# Minibinder design against a holo-[acyl-carrier-protein] synthase

The site on this holo-[acyl-carrier-protein] synthase from an Acidimicrobiaceae bacterium posed a mixed chemical problem. Nonpolar side chains lay among many arginines and lysines and a few acids, spread over helices, a strand and a long loop. A binder had to cover the greasy surface while accommodating charged groups that are costly to remove from water.

Target sequence: MSTRSSILFKVVSIRTGIDILEVHRMRESILRTPNLRERLFFESEISFAYARANPYGALAARFCAKEAAMKALGKGMRGARFREIEVIRLPTGEPTLRFFGGAKETFLELGVVSLSVSMSHSETIASALCAFVIDEEVTPRS

Starting binder, 75 residues: DDDENKKMLENMQDEVVEVFLENYEDDEEKLKKVKKVGKKLKKEFKKMFEENGGDVSGLFQYILPFIEQMQKEVQ

Predicted complex (target, then binder):
């Protein structure tokens, strides 16, 4: 015996972040203060970037990706550190993000069900976009 | 929470200042300058962050100019 009930809709929201950065700013910052590189980036990110023809373009794009991810997270991260968001590559070559510490806690609290990141750079400009799809609870409208 | 966002900014500013302290650890004059400039710039950038709403959105937008200004004033 079944009863009729209202249909509950799963509502998703989309959180996004975008960032743009002139490549020379990243280059000049690291050249002036080389220890910044390891403070700002994971070894995996540095190794990837320095295998490219334009290492500072690749680093600037990753800096943009971290900023884009922070914008998409939208919440404070207790104890925030630069190395809490890592740009990694899937076996397909597609980029994605890995989170640690406070960024990870925030990411888990948001209930992100899908994540996408995209990066691009020229000789002079780097950019990145981050999108989170978040599962939200929905109450029926009456 | 605005208080949490200010704490995040301060933690990242402190990491930057630590890099400068490490960079000049053998130069007593520069170390004193890093500490003085760092204290000044942390206050200035925190005030600017608060005046612009203290939104964690764009946190790195405040950090890179902080790095650049530290470099200009210390180096």
């Amino acid at each position: 015996m079944s009863t009729r009930s209202s249909i509950l809709f799963k509502v998703v929201s989309i959180r996004t972040g975008i960032d743009i950065l002139e490549v020379h700013r990243m280059r000049e910052s690291i050249l002036r203060t080389p220890n910044l590189r390891e403070r700002l980036f994971f070894e995996s990110e540095i190794s990837f970037a320095y295998a490219r023809a334009n290492p500072y373009g690749a680093l600037a794009a990753r800096f943009c990706a971290k900023e884009a991810a922070m914008k998409a997270l939208g919440k404070g991260m207790r104890g925030a550190r630069f190395r809490e968001i890592e740009v990694i590559r899937l076996p397909t070559g597609e980029p994605t993000l890995r989170f640690f510490g406070g960024a990870k806690e925030t990411f888990l609290e948001l209930g992100v069900v899908s994540l996408s990141v995209s990066m691009s750079h020229s000789e002079t400009i780097a950019s990145a976009l981050c999108a989170f799809v978040i599962d939200e609870e929905v109450t029926p409208r009456s | 929470d605005d208080d949490e966002n200010k704490k995040m900014l301060e933690n990242m500013q402190d990491e930057v200042v630590e890099v400068f302290l490490e960079n000049y650890e053998d130069d007593e004059e520069k170390l004193k300058k890093v500490k003085k400039v760092g204290k000044k710039l942390k206050k200035e950038f925190k005030k600017m962050f608060e005046e612009n709403g203290g939104d964690v959105s764009g946190l790195f937008q405040y950090i890179l100019p902080f790095i650049e200004q530290m470099q200009k004033e210390v180096q």

All structures and outcomes described here came from model predictions, and none from experiment.

In the starting complex, binder helix 1 ran past target R39 and the loop from G74 to F82. Binder helix 3 lay against target F63, K66, E67 and M70 and reached toward R25 and R32. Each candidate was compared with the parent sequence, meaning the best design at that point. Mutations always refer to the binder.

## V19N+E22K

In helix 1, binder V19 packed against target N35, L36 and R39, while binder E22 formed a salt bridge with R39. Introduced into the parent sequence, V19N+E22K produced a large loss in predicted binding and was dropped. No reliable complex emerged. Making a packing residue polar and reversing a charge beside an arginine were both plausible causes.

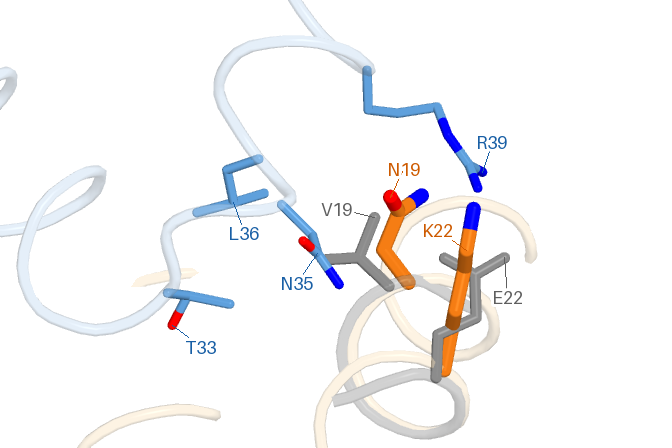
V19N+E22K overlaid on the parent near target T33, N35, L36 and R39, with old side chains in gray, new ones in orange and target residues in blue. These views use one predicted model apiece and draw its polar contacts as dashes; the text goes by what most predictions agree on, which may be fewer bonds.

## K40R+F60L

Binder K40, in helix 2, had no consistent contact with the target. Binder F60, in helix 3, packed against target F63, K66, E67, M70 and F82, and its backbone hydrogen-bonded to E67. Carrying K40R+F60L, the design was predicted to be a stronger binder, and it became the parent sequence. Binder L60 kept the same partners and R40 gained none, so the contacts did not explain the gain. Leucine may have fitted the patch more comfortably, but neither mutation was tested alone.

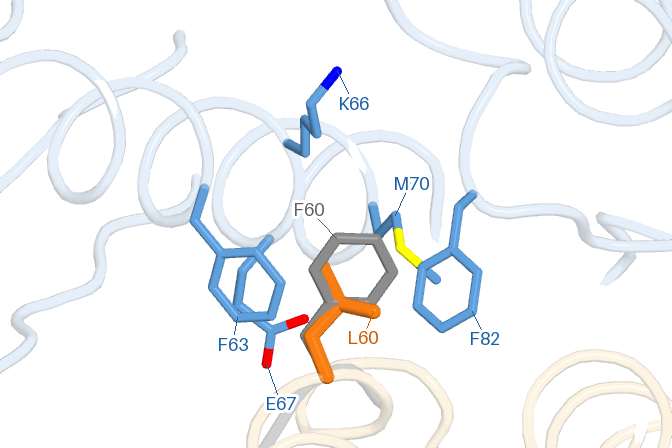
F60L among target F63, K66, E67, M70 and F82.

## E18K

Binder E18, in helix 1, formed another salt bridge with target R39. The calculations indicated that E18K strongly disfavored complex formation, and the parent was kept. The candidate could not be placed on the target with confidence. Lysine probably replaced an attraction to R39 with a repulsion.

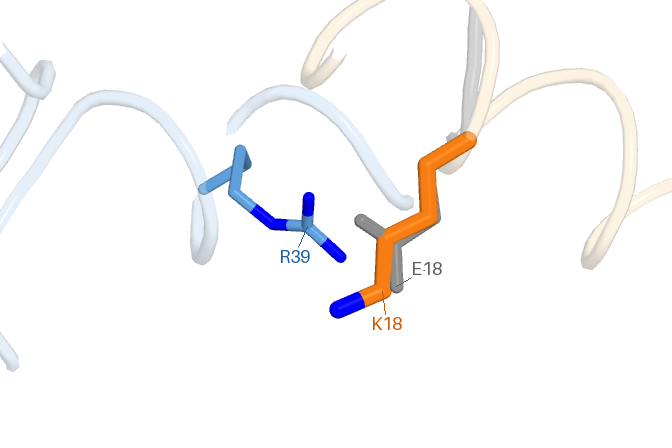
E18K overlaid on the parent beside target R39.

## E15W+F20L+L64Y

Binder E15, in helix 1, formed a salt bridge with target R81 and hydrogen bonds with R39 and the F82 backbone, and packed against all three. Binder F20 rested on target T33, and binder L64, in helix 3, on target L21 and R25. The E15W+F20L+L64Y candidate was predicted to bind far less strongly than the parent and was discarded. It had no dependable pose. Losing the glutamate's polar network was a likely contributor, although three simultaneous mutations left the cause open.

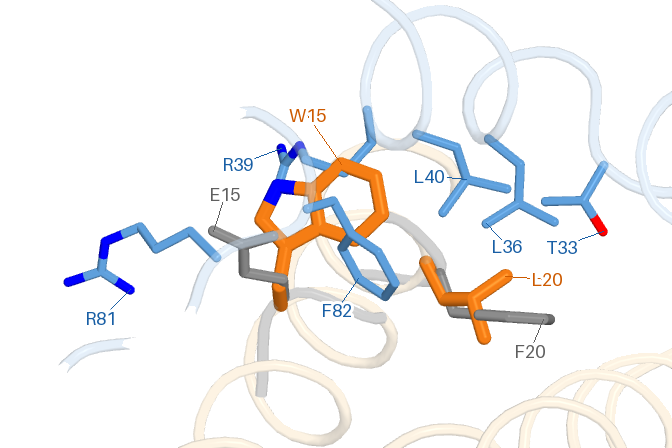
E15W and F20L overlaid on the parent near target T33, L36, R39, R81 and F82.

## M12Y+Q61H+P65S

Binder M12, in helix 1, packed against target M70, A80, R81 and F82. In helix 3, binder Q61 hydrogen-bonded to target D19, and binder P65 only grazed target R25. Together, M12Y+Q61H+P65S produced a gain in predicted binding and gave the new parent sequence.

Binder Y12 lay against target R81 and F82. Binder H61 kept the hydrogen bond and added packing against target D19, L21 and E67, while binder S65 hydrogen-bonded to target R25. Nearby, binder M8 shifted from target A80 to G79, and binder N11 met A80. The added contacts may have helped, as may removing a proline from a helix, but no single mutation could be credited.

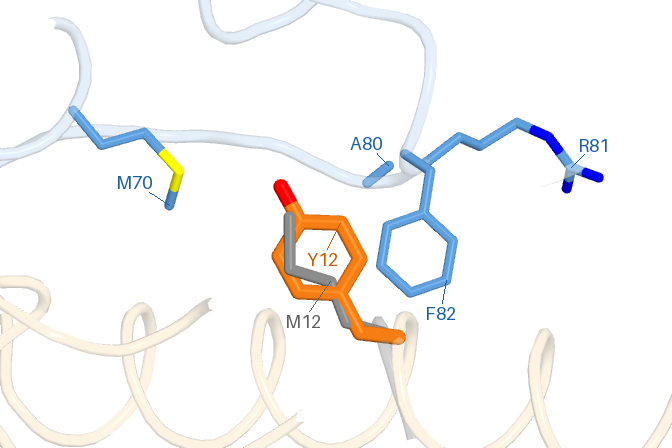
M12Y beside target M70, A80, R81 and F82.

## E18L+V19I+L59R

Binder E18 paired with target R39, binder V19 packed against target N35, L36 and R39, and binder L59, in helix 3, lay on target M70. With E18L+V19I+L59R, the design was predicted to be a weaker binder, so the parent stood. Binder L18 had no lasting contact. Binder I19 and R59 kept much of the old packing and made backbone hydrogen bonds to target N35 and E67, respectively. Binder E15 gained a salt bridge to target R39 but lost its backbone hydrogen bond there and its packing on R81. Removing the acid at position 18 probably contributed, consistent with E18K.

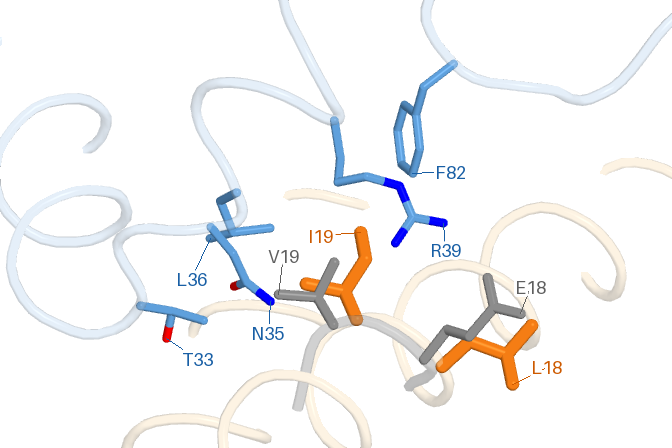
E18L and V19I near target N35, L36, R39 and F82.

## S57Q

Binder S57, in the loop before helix 3, lightly brushed target E67 and K71. The calculations indicated that S57Q was roughly neutral toward complex formation, and it was not adopted. Glutamine packed against target K71, but this peripheral contact apparently added little.

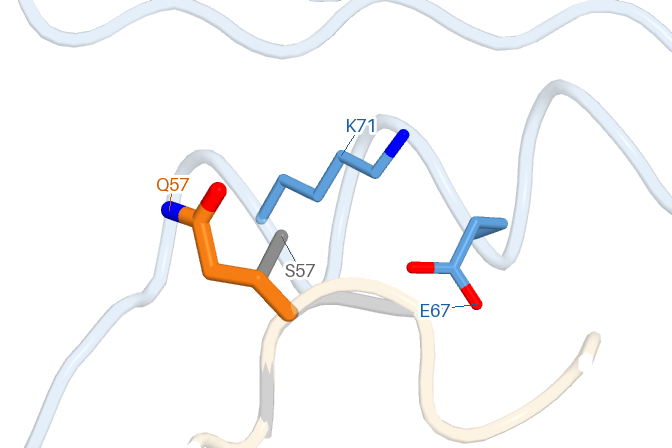
S57Q beside target E67 and K71.

## Y12H+E15K+L60R

Binder Y12 and E15 both engaged target R81 and F82, while binder L60 occupied the patch around target F63 and M70. The Y12H+E15K+L60R candidate was predicted to bind much less strongly and was set aside. It took a different pose, with binder H12 and K15 against target S118 and L129, and binder R60 against target I18, close to the like charge of K71. Putting positive charges beside arginines and into a nonpolar patch probably made the original pose untenable.

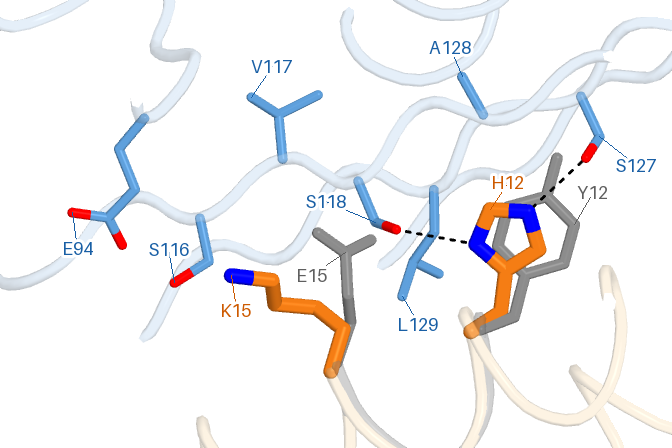
Y12H and E15K in an overlay of candidate and parent, with target S118, S127, A128 and L129.

## E15A

Binder E15 linked target R39, R81 and F82. Introduced alone, E15A produced a large loss in predicted binding and was not kept. Alanine made only glancing contact with target S118 and L129, away from the original partners, and binder M8 and N11 lost their contacts with target G79 and A80. Since alanine adds neither bulk nor charge and suits a helix, the result suggested that the glutamate itself held helix 1 in place.

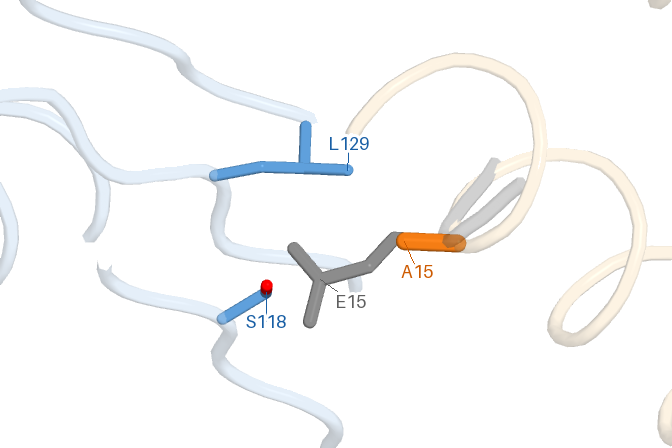
E15A in an overlay of candidate and parent, with target S118 and L129.

## E15F

Besides its polar bonds, binder E15 packed against target R81 and F82. Carrying E15F, the design was predicted to be a far weaker binder, and the parent remained. The pose changed, bringing binder F15 onto target S116, V117, S118 and L129. An aromatic ring can stack on arginine or phenylalanine, but here it apparently could not substitute for the carboxylate.

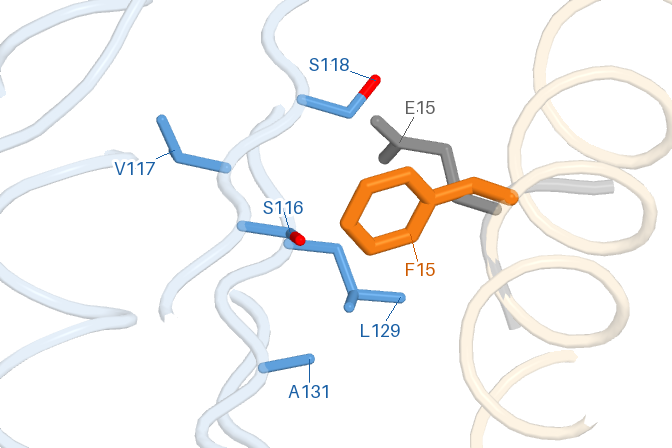
E15F in an overlay of candidate and parent, with target S116, V117, S118 and L129.

## M8E+E18K+S65Y

Binder M8, in helix 1, packed along target M77, R78 and G79. Binder E18 paired with target R39, and binder S65 hydrogen-bonded to target R25. The calculations indicated that M8E+E18K+S65Y strongly disfavored complex formation, and it was dropped. Binder E8 formed a salt bridge with target R81, but binder K18 sat near the like charge of target R39, and binder Y65 scarcely reached target R25. Binder E15 also lost some of its contacts. E18K had caused a large predicted loss on its own, so it could account for this one, leaving the other two mutations unresolved.

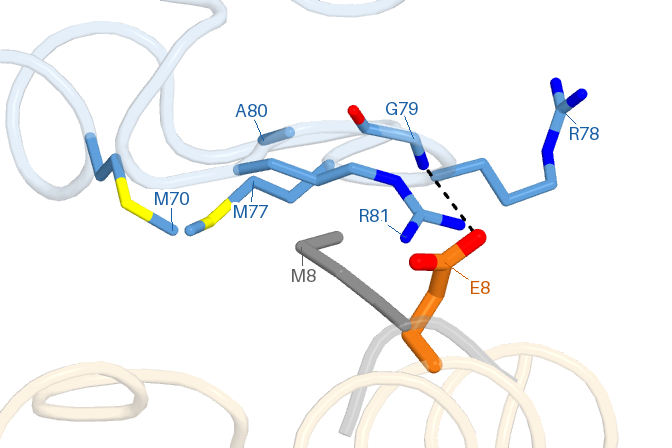
M8E near target M77, R78, G79 and R81.

## V16I+E22D+I67R

Binder V16 packed against target F82, binder E22 paired with target R39, and binder I67, in helix 3, packed against target L36. The V16I+E22D+I67R candidate was predicted to bind far less strongly and was discarded. No trustworthy pose was found. Arginine against a leucine in positively charged surroundings was the most suspect change, although the bulkier isoleucine or shorter acid could also have mattered.

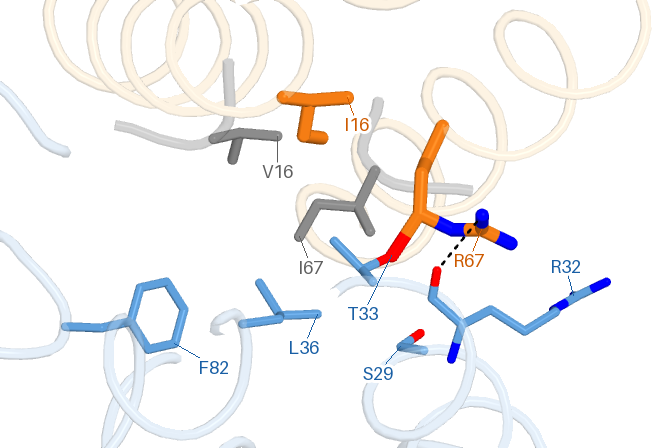
V16I and I67R near target S29, R32, T33, L36 and F82.

## K72D

Binder K72, late in helix 3, made slight contact with target R32. K72D produced a gain in predicted binding and was carried forward as the parent sequence. Aspartate formed a salt bridge with R32, probably turning a mild repulsion into an attraction. In helix 1, binder M8 moved from target G79 to G76 and A80, and binder N11 exchanged its packing on A80 for a hydrogen bond to that residue's backbone.

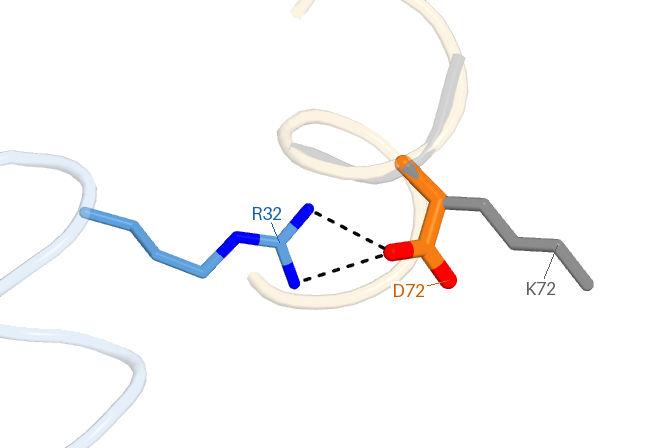
K72D beside target R32.

## E15K

In this parent, binder E15 formed salt bridges with both target R39 and R81 and hydrogen-bonded to the F82 backbone. Carrying E15K alone, the design was predicted to be a much weaker binder and was not retained. It could not be positioned reliably. Lysine presumably lost the glutamate's bonds and repelled both arginines.

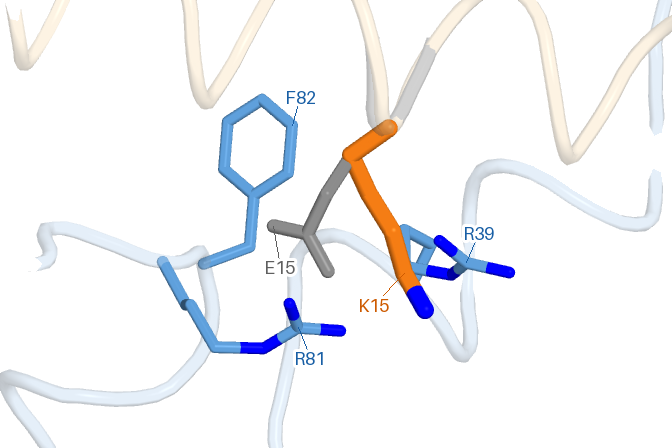
E15K overlaid on the parent near target R39, R81 and F82.

## I67Y

Binder I67 made a nonpolar contact with target L36. The calculations indicated that I67Y strongly disfavored complex formation, so isoleucine stayed. Tyrosine packed against target S29, T33 and L36 and hydrogen-bonded to T33, yet binder M8 and N11 lost contacts with target G76 and A80. The larger ring may have shifted the binder, gaining local contacts at the expense of the overall fit.

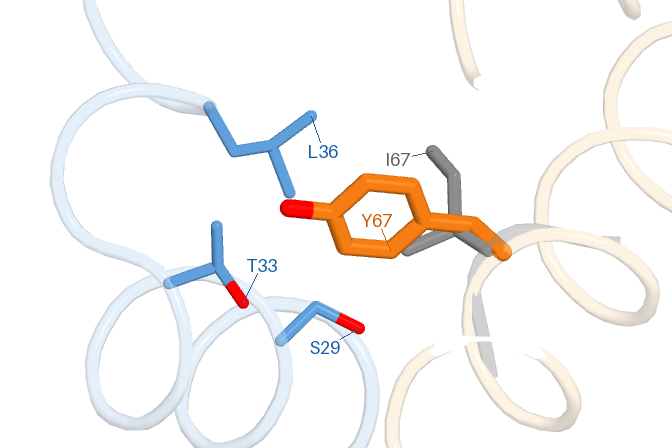
I67Y beside target S29, T33 and L36.

## E15Y

Binder E15 bridged target R39 and R81 and packed against F82. The E15Y candidate was predicted to bind far less strongly than the parent and was not adopted. Tyrosine packed against target R39 and F82 and hydrogen-bonded to the R39 backbone, but both salt bridges were gone, and binder V16 lost its contact with target F82. As with the other replacements here, the missing carboxylate was the likeliest explanation.

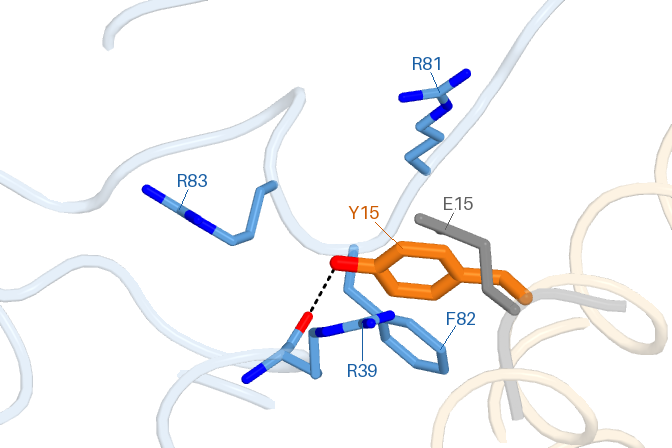
E15Y near target R39, R81, F82 and R83.

## The resulting design

The best design carried M12Y+K40R+F60L+Q61H+P65S+K72D. It was predicted to bind far better than the starting binder, with a confidently modelled interface.

Final sequence: DDDENKKMLENYQDEVVEVFLENYEDDEEKLKKVKKVGKRLKKEFKKMFEENGGDVSGLLHYILSFIEQMQDEVQ

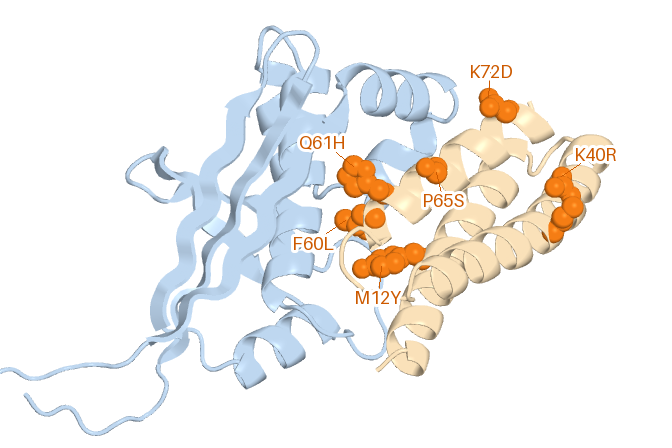
The whole final complex, with the target in pale blue, the binder in pale orange and side chains that differ from the start as orange spheres.

## What this target wants from a binder

The predictions favored acids facing the target's arginines. Binder E15, between target R39 and R81, had the strongest support, since alanine, lysine, phenylalanine and tyrosine each caused a large predicted loss on their own. Single mutations also favored glutamate over lysine at binder position 18, facing target R39, and aspartate over lysine at 72, facing target R32. Binder E22 and E68 paired with target R39 and R25, though neither was tested in isolation.

Between these charges, the favored designs used aliphatic side chains: binder L60 on target F63 and M70, V16 and I63 on target F82, V19 and I67 on target L36, and L64 on target L21. Binder Y12 against the target loop, H61 at target D19 and S65 at target R25 were favored as a group, while position 57 accepted either serine or glutamine.

The predictions argued against positive charge near target R32, R39 or R81, against any tested replacement of binder E15, and against tyrosine's bulk at binder position 67. Extra local contacts did not by themselves make a design better, particularly when helix 1 lost part of its hold on the target loop.